# Editing a minibinder against ParE

The starting design is a helical minibinder of 64 residues, set against a helix and the following loop of the plasmid stabilization system protein ParE from an unclassified Imperialibacter.

Target sequence: MGDTRTVVWSMESSKRIEEIKDFIRLKWTEKEVGMFLLDLRKFESIVKKFPYAYPSSPSVPEIRRAVISKHNSVVYQIDDNTVRVLTVFDNLKDNE

Starting design: MTAREKAEQEVRNAAADGELMEPAAEHLLKVISSLSEEELEKLFDEADETGMQFVPVLLDKAAQ

Folding the sequences together gives this model.
């Protein structure tokens, strides 16, 4: 096994997380916000140990997409000793 | 179907769907072989309780 990597959440990813939380609160409840945050926490735990577990784009091989739930994906890249989270999006709403 | 068989199928499905890279799938199959039926059933229960899919729950366990 390799060393555990540091996970860094970009300003864009932080902004998107807040937007998703607000969207969830508009349509559902604080319980669903908690579930979304748990999905993100588990993603972070996973990529610290297994940064290559999720597929990359053929066109941009250093960029990877983790489908963390039926609703959300996380886009990240792997640098030396760092997993850099670039954005978070809704699978159906933000088709990227 | 046993919990072990269900877990193995979930991992193989994730790899076939392109959601999980093959080396990660191979690792998870080894992790499944090291867990008891009872432990695997608890992981399925956790996925139900949290609303997560099984493979992310298993990955998180393997990362700990």
């Amino acid at each position: 096994m390799g060393d555990t990597r540091t996970v860094v959440w970009s300003m864009e990813s932080s902004k998107r997380i807040e937007e998703i939380k607000d969207f969830i609160r508009l349509k559902w409840t604080e319980k669903e916000v908690g579930m979304f945050l748990l999905d993100l926490r588990k993603f972070e735990s996973i990529v610290k140990k297994f940064p290559y577990a999720y597929p990359s784009s053929p066109s941009v091989p250093e960029i990877r997409r983790a489908v963390i739930s039926k609703h959300n994906s996380v886009v990240y890249q792997i640098d030396d000793n760092t997993v850099r989270v670039l954005t978070v999006f809704d699978n159906l709403k933000d088709n990227e | 179907m046993t919990a072990r068989e269900k877990a193995e199928q979930e991992v193989r499905n994730a790899a076939a769907d392109g959601e999980l890279m093959e080396p990660a799938a191979e690792h998870l199959l080894k992790v499944i072989s090291s867990l008891s039926e009872e432990e695997l059933e608890k992981l399925f229960d956790e996925a139900d309780e949290t609303g997560m899919q099984f493979v992310p729950v298993l990955l998180d366990k393997a990362a700990q």

The binder's fourth helix lays L59, D60, A62 and A63 along a surface formed by ParE's K42, S45, I46, K49, F50 and Y54. On one side, binder M21, A24 and H27 meet the target loop running from F50 to P55. On the other, binder E46 forms a salt bridge with target K42, while binder T50 and M52 rest against target L38 and K42, respectively. All structures and outcomes here come from computation, with nothing measured by experiment.

## A to L at position 63

Binder A63 sits against target K49 and F50. If leucine goes in, the current lead, still the starting design, is predicted to remain the better binder. The variant has no reliable placement on ParE, perhaps because this spot has little room for a larger side chain.

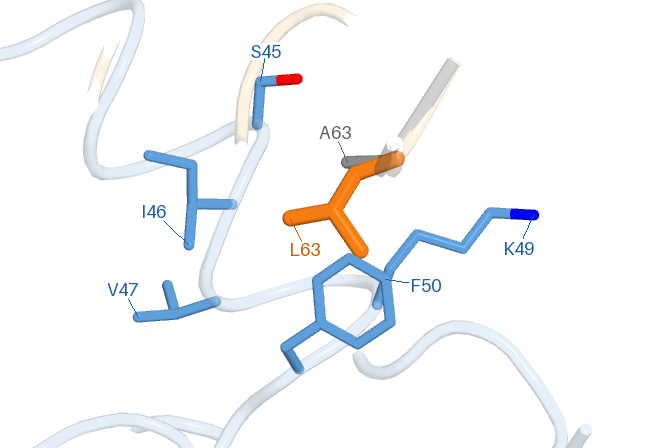
A to L at position 63, overlaid on the earlier pose, with the old side chain gray, the new one orange and target S45, I46, V47, K49 and F50 blue. Throughout, dashed lines are the polar contacts of just the one model drawn; the discussion ignores those that don't recur across predictions.

## G to A at position 18

Binder G18, in a loop, only grazes target P55. Alanine versus the current lead: weaker in the prediction, with an uncertain binding mode. The loop may need glycine's backbone freedom, since so faint a contact explains little.

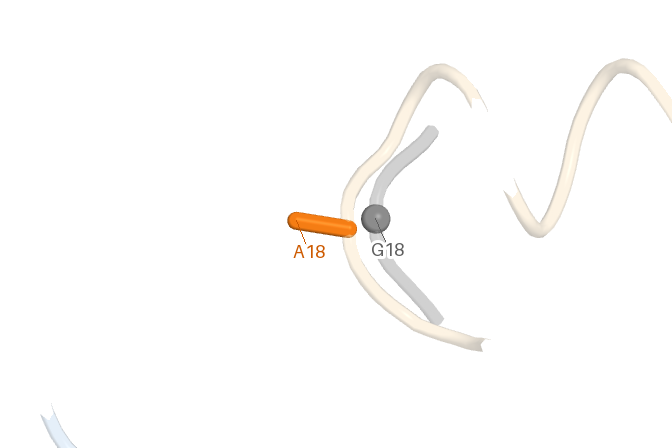
G to A at position 18, with no target residue near enough to draw.

## L to F at position 20

Binder L20 brushes target A53 and P55. Here phenylalanine is examined, and predicted binding is diminished. No clear docking emerges, though one possibility is that the rigid ring disturbs the loop beside binder M21.

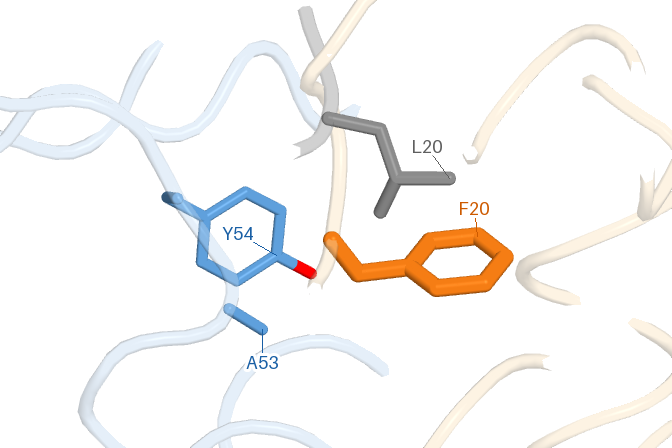
L to F at position 20, near target A53 and Y54.

## L to A at position 20

This time it is alanine that replaces the leucine at the edge of target A53 and P55, and the result is modelled as a looser binder than the current lead. Its position is unresolved. With both larger and smaller residues losing, leucine may help shape the binder's own loop.

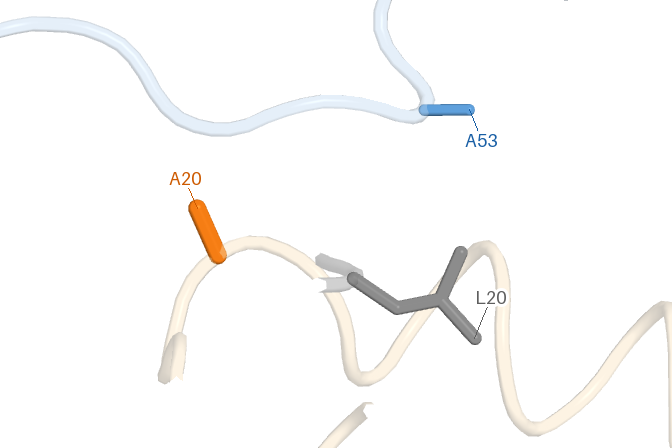
L to A at position 20, overlaid on the earlier pose beside target A53.

## D to A at position 60

Binder D60 forms a salt bridge with target K42, hydrogen-bonds to S45 and leans on I46. Alanine seems to diminish predicted affinity. The new contacts cannot be read reliably, but a methyl group can make neither polar interaction, which is the likely cost.

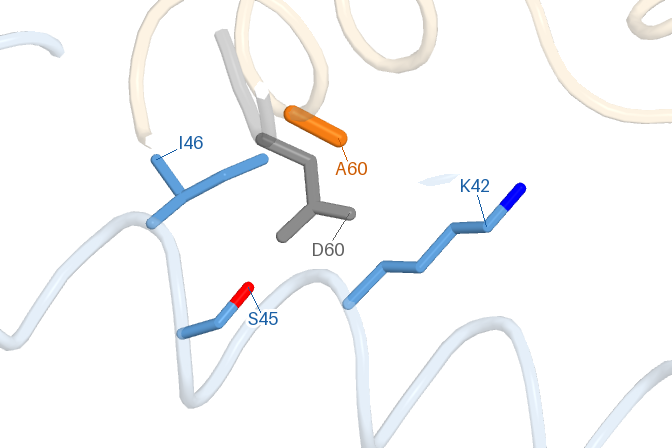
D to A at position 60, facing target K42, S45 and I46.

## D to E at position 45 and D to S at position 60

Binder D45 has no lasting target contact, whereas D60 engages ParE's K42, S45 and I46. If both edits go ahead, the current lead is expected to stay the better binder. The variant finds no settled fit. Serine can hydrogen-bond but lacks the charge to pair with lysine, a plausible cause that cannot be separated from the other edit.

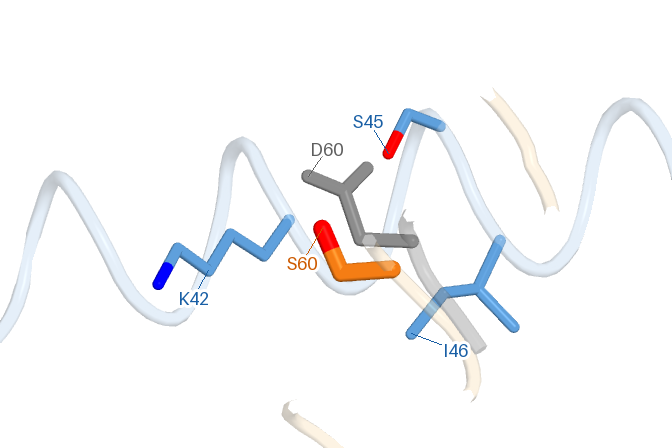
D to S at position 60, with target K42, S45 and I46.

## A to E at position 62

Binder A62 lies against target F50. Glutamate versus the current lead: weaker computed binding, and no trustworthy arrangement of the complex. A carboxylate is costly to strip of water and probably makes a poor neighbour for that nonpolar ring.

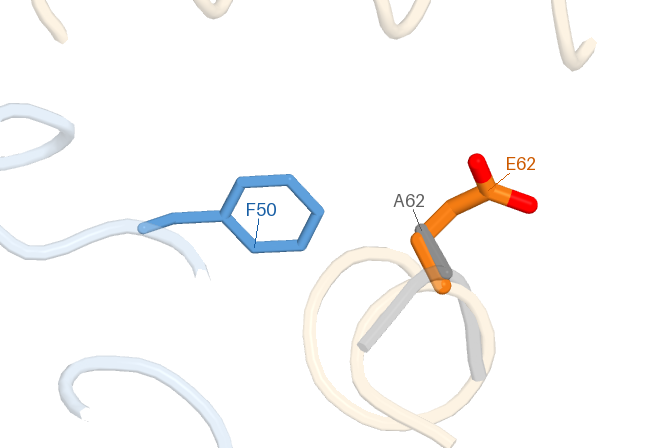
A to E at position 62, beside target F50.

## L to I at position 20 and A to F at position 24

Binder L20 skims target A53 and P55, and binder A24 rests on that same A53. Isoleucine and phenylalanine are examined together, and modelled binding falls. The docking is uncertain. Branching near the loop's backbone, a stiff ring on the second helix, or both could be responsible.

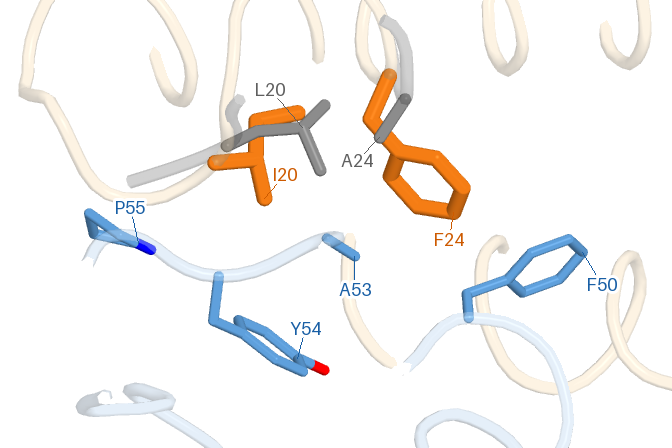
A to F at position 24 and L to I at position 20, with target F50, A53, Y54 and P55.

## E to D at position 19 and M to E at position 52

Binder E19 lightly touches target A53, Y54 and P55, while binder M52 lies along target K42. The doubly edited binder is predicted to hold more loosely than the current lead, and cannot be placed with confidence. Although glutamate might pair with the lysine, it gives up nonpolar surface and could be repelled by target D39. The shorter residue at 19 may also contribute.

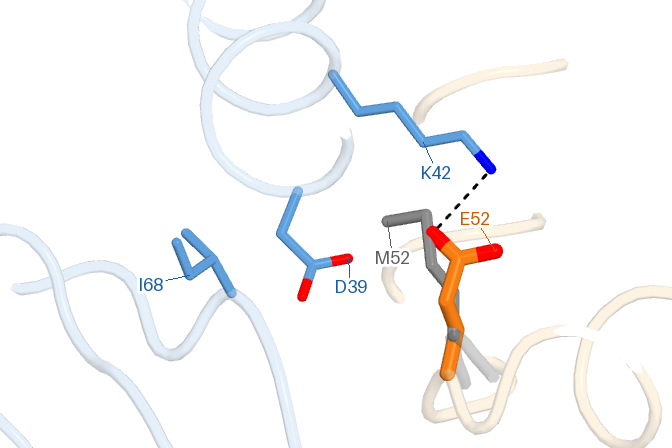
M to E at position 52, among target D39, K42 and I68.

## L to V at position 20 and L to A at position 59

Binder L20 is marginal to target A53 and P55, but binder L59 nestles against target I46 and Y54. Shortening both seems to reduce computed affinity. No dependable geometry results. Alanine would plausibly leave that hydrophobic patch underfilled, though valine may share the blame.

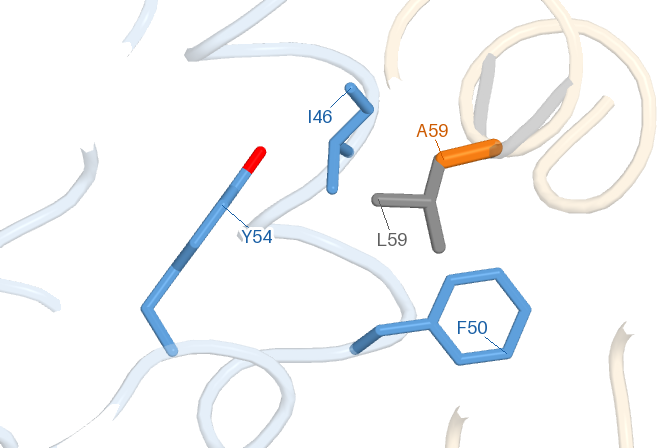
L to A at position 59, overlaid on the earlier pose with target I46, F50 and Y54.

## A to G at position 24 and L to N at position 59

Binder A24 meets target A53, and binder L59 covers target I46 and Y54. If glycine and asparagine replace them, the current lead is predicted to bind better. The variant's placement is unclear. Either edit could hurt, as glycine tends to loosen helices and asparagine brings a polar amide to a greasy surface.

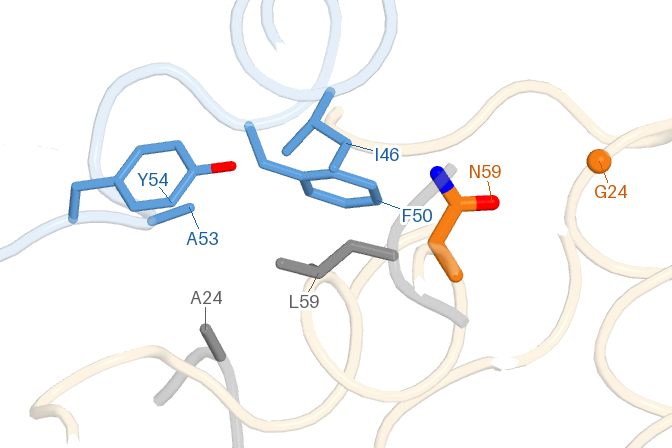
L to N at position 59 and A to G at position 24, with target I46, F50, A53 and Y54.

## M to I at position 52 and A to I at position 63

Binder M52 contacts target K42, and binder A63 contacts target K49 and F50. The isoleucine pair versus the current lead: weaker, as modelled, without a well-defined complex. Crowding at 63 would agree with the earlier leucine variant, but the effect at 52 is not isolated.

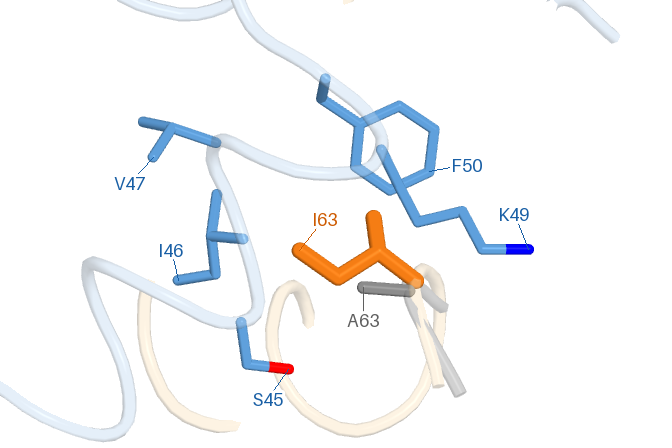
A to I at position 63, overlaid on the earlier pose with target S45, I46, V47, K49 and F50.

## E to K at position 19 and A to M at position 62

Binder E19 just reaches target A53, Y54 and P55, and binder A62 abuts target F50. Here a charge reversal and a longer side chain are examined together, and predicted binding drops. Without a reliable structure, the contacts cannot say which matters.

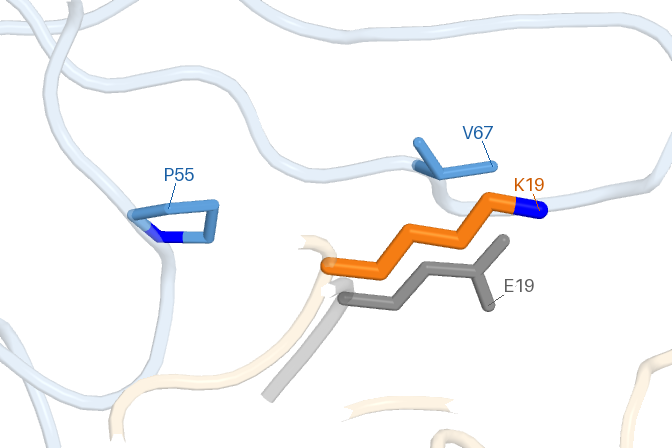
E to K at position 19, near target P55 and V67.

## M to Y at position 21

Binder M21 fits against target A53, Y54 and P55, with a backbone hydrogen bond to A53. It is tyrosine that is evaluated, and the result is expected to bind more loosely than the current lead. Its binding mode is unresolved. Flexible methionine may follow this loop's contour in a way that a flat ring cannot.

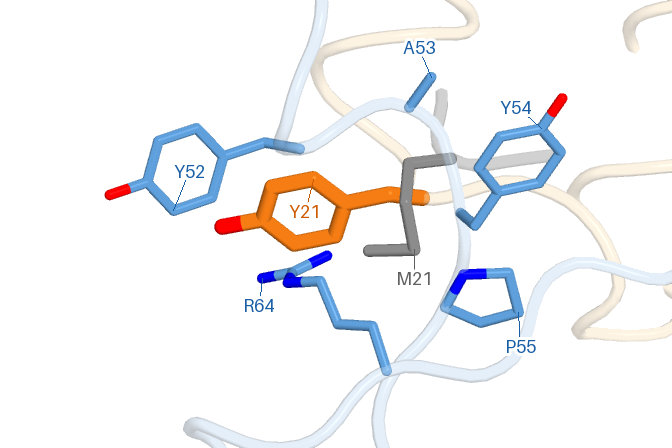
M to Y at position 21, with target Y52, A53, Y54, P55 and R64.

## A to M at position 24

Binder A24 touches only target A53. Methionine seems to enhance predicted affinity greatly, and this variant becomes the current lead.

M24 keeps the contact with target A53 and extends to F50, while elsewhere binder M52 picks up target L38. The likely gain is that a long, pliable side chain fills nonpolar space that alanine leaves empty. Phenylalanine may have been too rigid for this, although it was tried only alongside another edit.

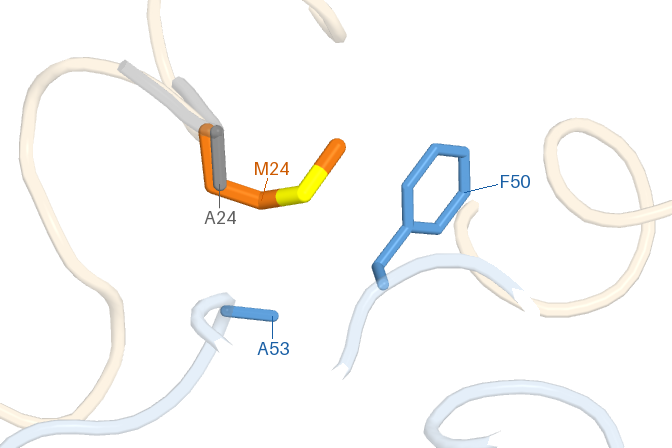
A to M at position 24, against target F50 and A53.

## G to D at position 18 and T to F at position 50

Binder G18 makes glancing contact with target P55, and binder T50 sits on target L38. If both edits are added, the current lead with M24 is predicted to be the better binder by far. No convincing docked structure remains. Losing glycine may again strain the loop, and the bulky ring may fit poorly, but their shares are unknown.

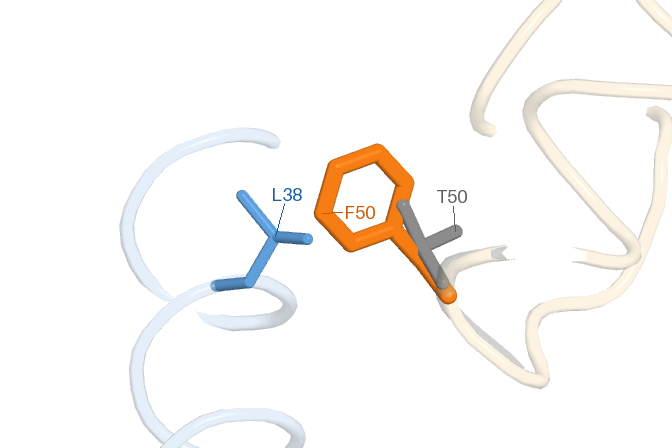
T to F at binder position 50, overlaid on the earlier pose beside target L38.

## E to R at position 49 and Q to Y at position 53

Binder E49 has no persistent partner on ParE, and binder Q53 only brushes target S69 and K70. Arginine and tyrosine versus the current lead: stronger predicted binding. Both are carried forward with M24.

Binder Y53 now lies across target V67, I68, S69 and K70, and its backbone hydrogen-bonds to that of I68. Binder R49 merely grazes target M35. Nearby, binder M52 gains target D39 and I68, binder P56 also meets I68, and binder T50 and M52 let go of target L38. The interface thus spreads onto another segment of ParE. The contacts suggest a larger role for tyrosine, but this pair alone cannot establish it.

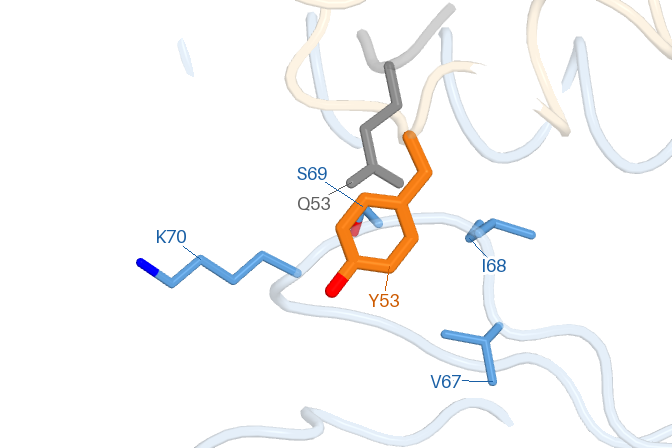
Q to Y at position 53, along target V67, I68, S69 and K70.

## E to Y at position 19 and A to V at position 63

In the current lead, binder E19 rests on target V67, and binder A63 still meets target K49 and F50. Here tyrosine and valine are examined, and computed binding is sharply diminished.

Y19 retains target V67, and V63 keeps its neighbours while adding target I46, so the contacts do not explain the loss. Valine is a poorer helix former than alanine and may crowd the site, but losing the charge at 19 could matter too.

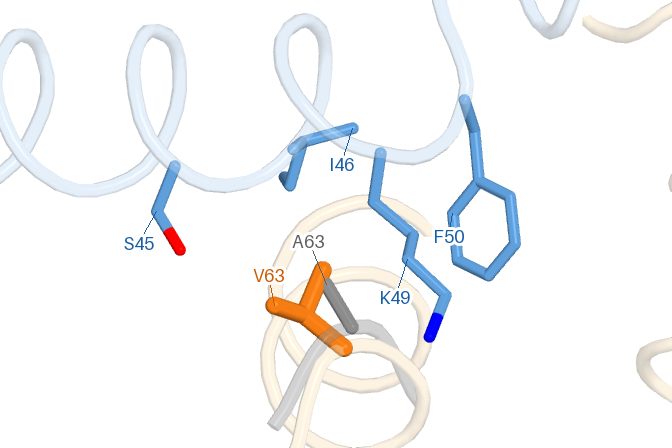
A to V at position 63, with target S45, I46, K49 and F50.

## Y to L at position 53

Binder Y53 spans target V67 to K70 and bonds to the backbone of I68. With leucine in its place, the variant is predicted to be a looser binder than the current lead.

L53 still touches target V67, S69 and K70, but loses both the packing and the hydrogen bond with I68. Binder L59 also loses a contact with target A53. Since R49 is unchanged, this variant shows that tyrosine is preferred to leucine in its own right, perhaps because the ring holds the backbone where the bond can form.

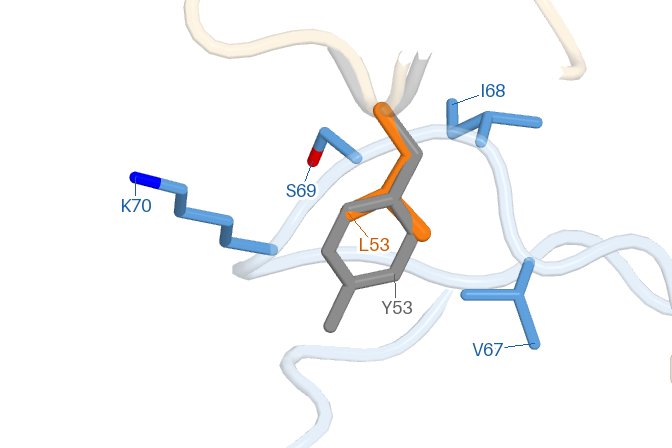
Y to L at position 53, beside target V67, I68, S69 and K70.

## What ParE wants from a binder

The best design overall carries A to M at position 24, E to R at position 49 and Q to Y at position 53, and is predicted to bind far better than the start.

Final design: MTAREKAEQEVRNAAADGELMEPMAEHLLKVISSLSEEELEKLFDEADRTGMYFVPVLLDKAAQ

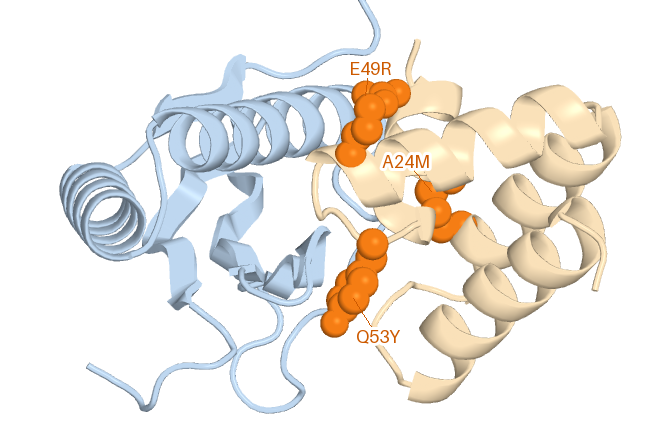
The final complex, with ParE pale blue, the binder pale orange and the side chains that differ from the start as orange spheres.

The predictions favor pliable nonpolar side chains over ParE's I46, F50, A53, Y54 and P55, supplied by binder M21, M24 and L59, with small alanines at 62 and 63. They favor acidic partners for target K42, from binder E46 and D60, the latter also bonding to target S45. Along target V67 to K70, they favor tyrosine at binder position 53, supported by binder E19, M52 and P56. Backbone hydrogen bonds to target A53 and I68 complete the fit.

They disfavor removing the charge at binder position 60, adding bulk at 63, putting glutamate at 62 or tyrosine at 21, and replacing G18 or L20, even though these loop residues hardly reach ParE. Small or polar residues at 59 and replacements for M52 also look best avoided, though that evidence comes only from paired edits.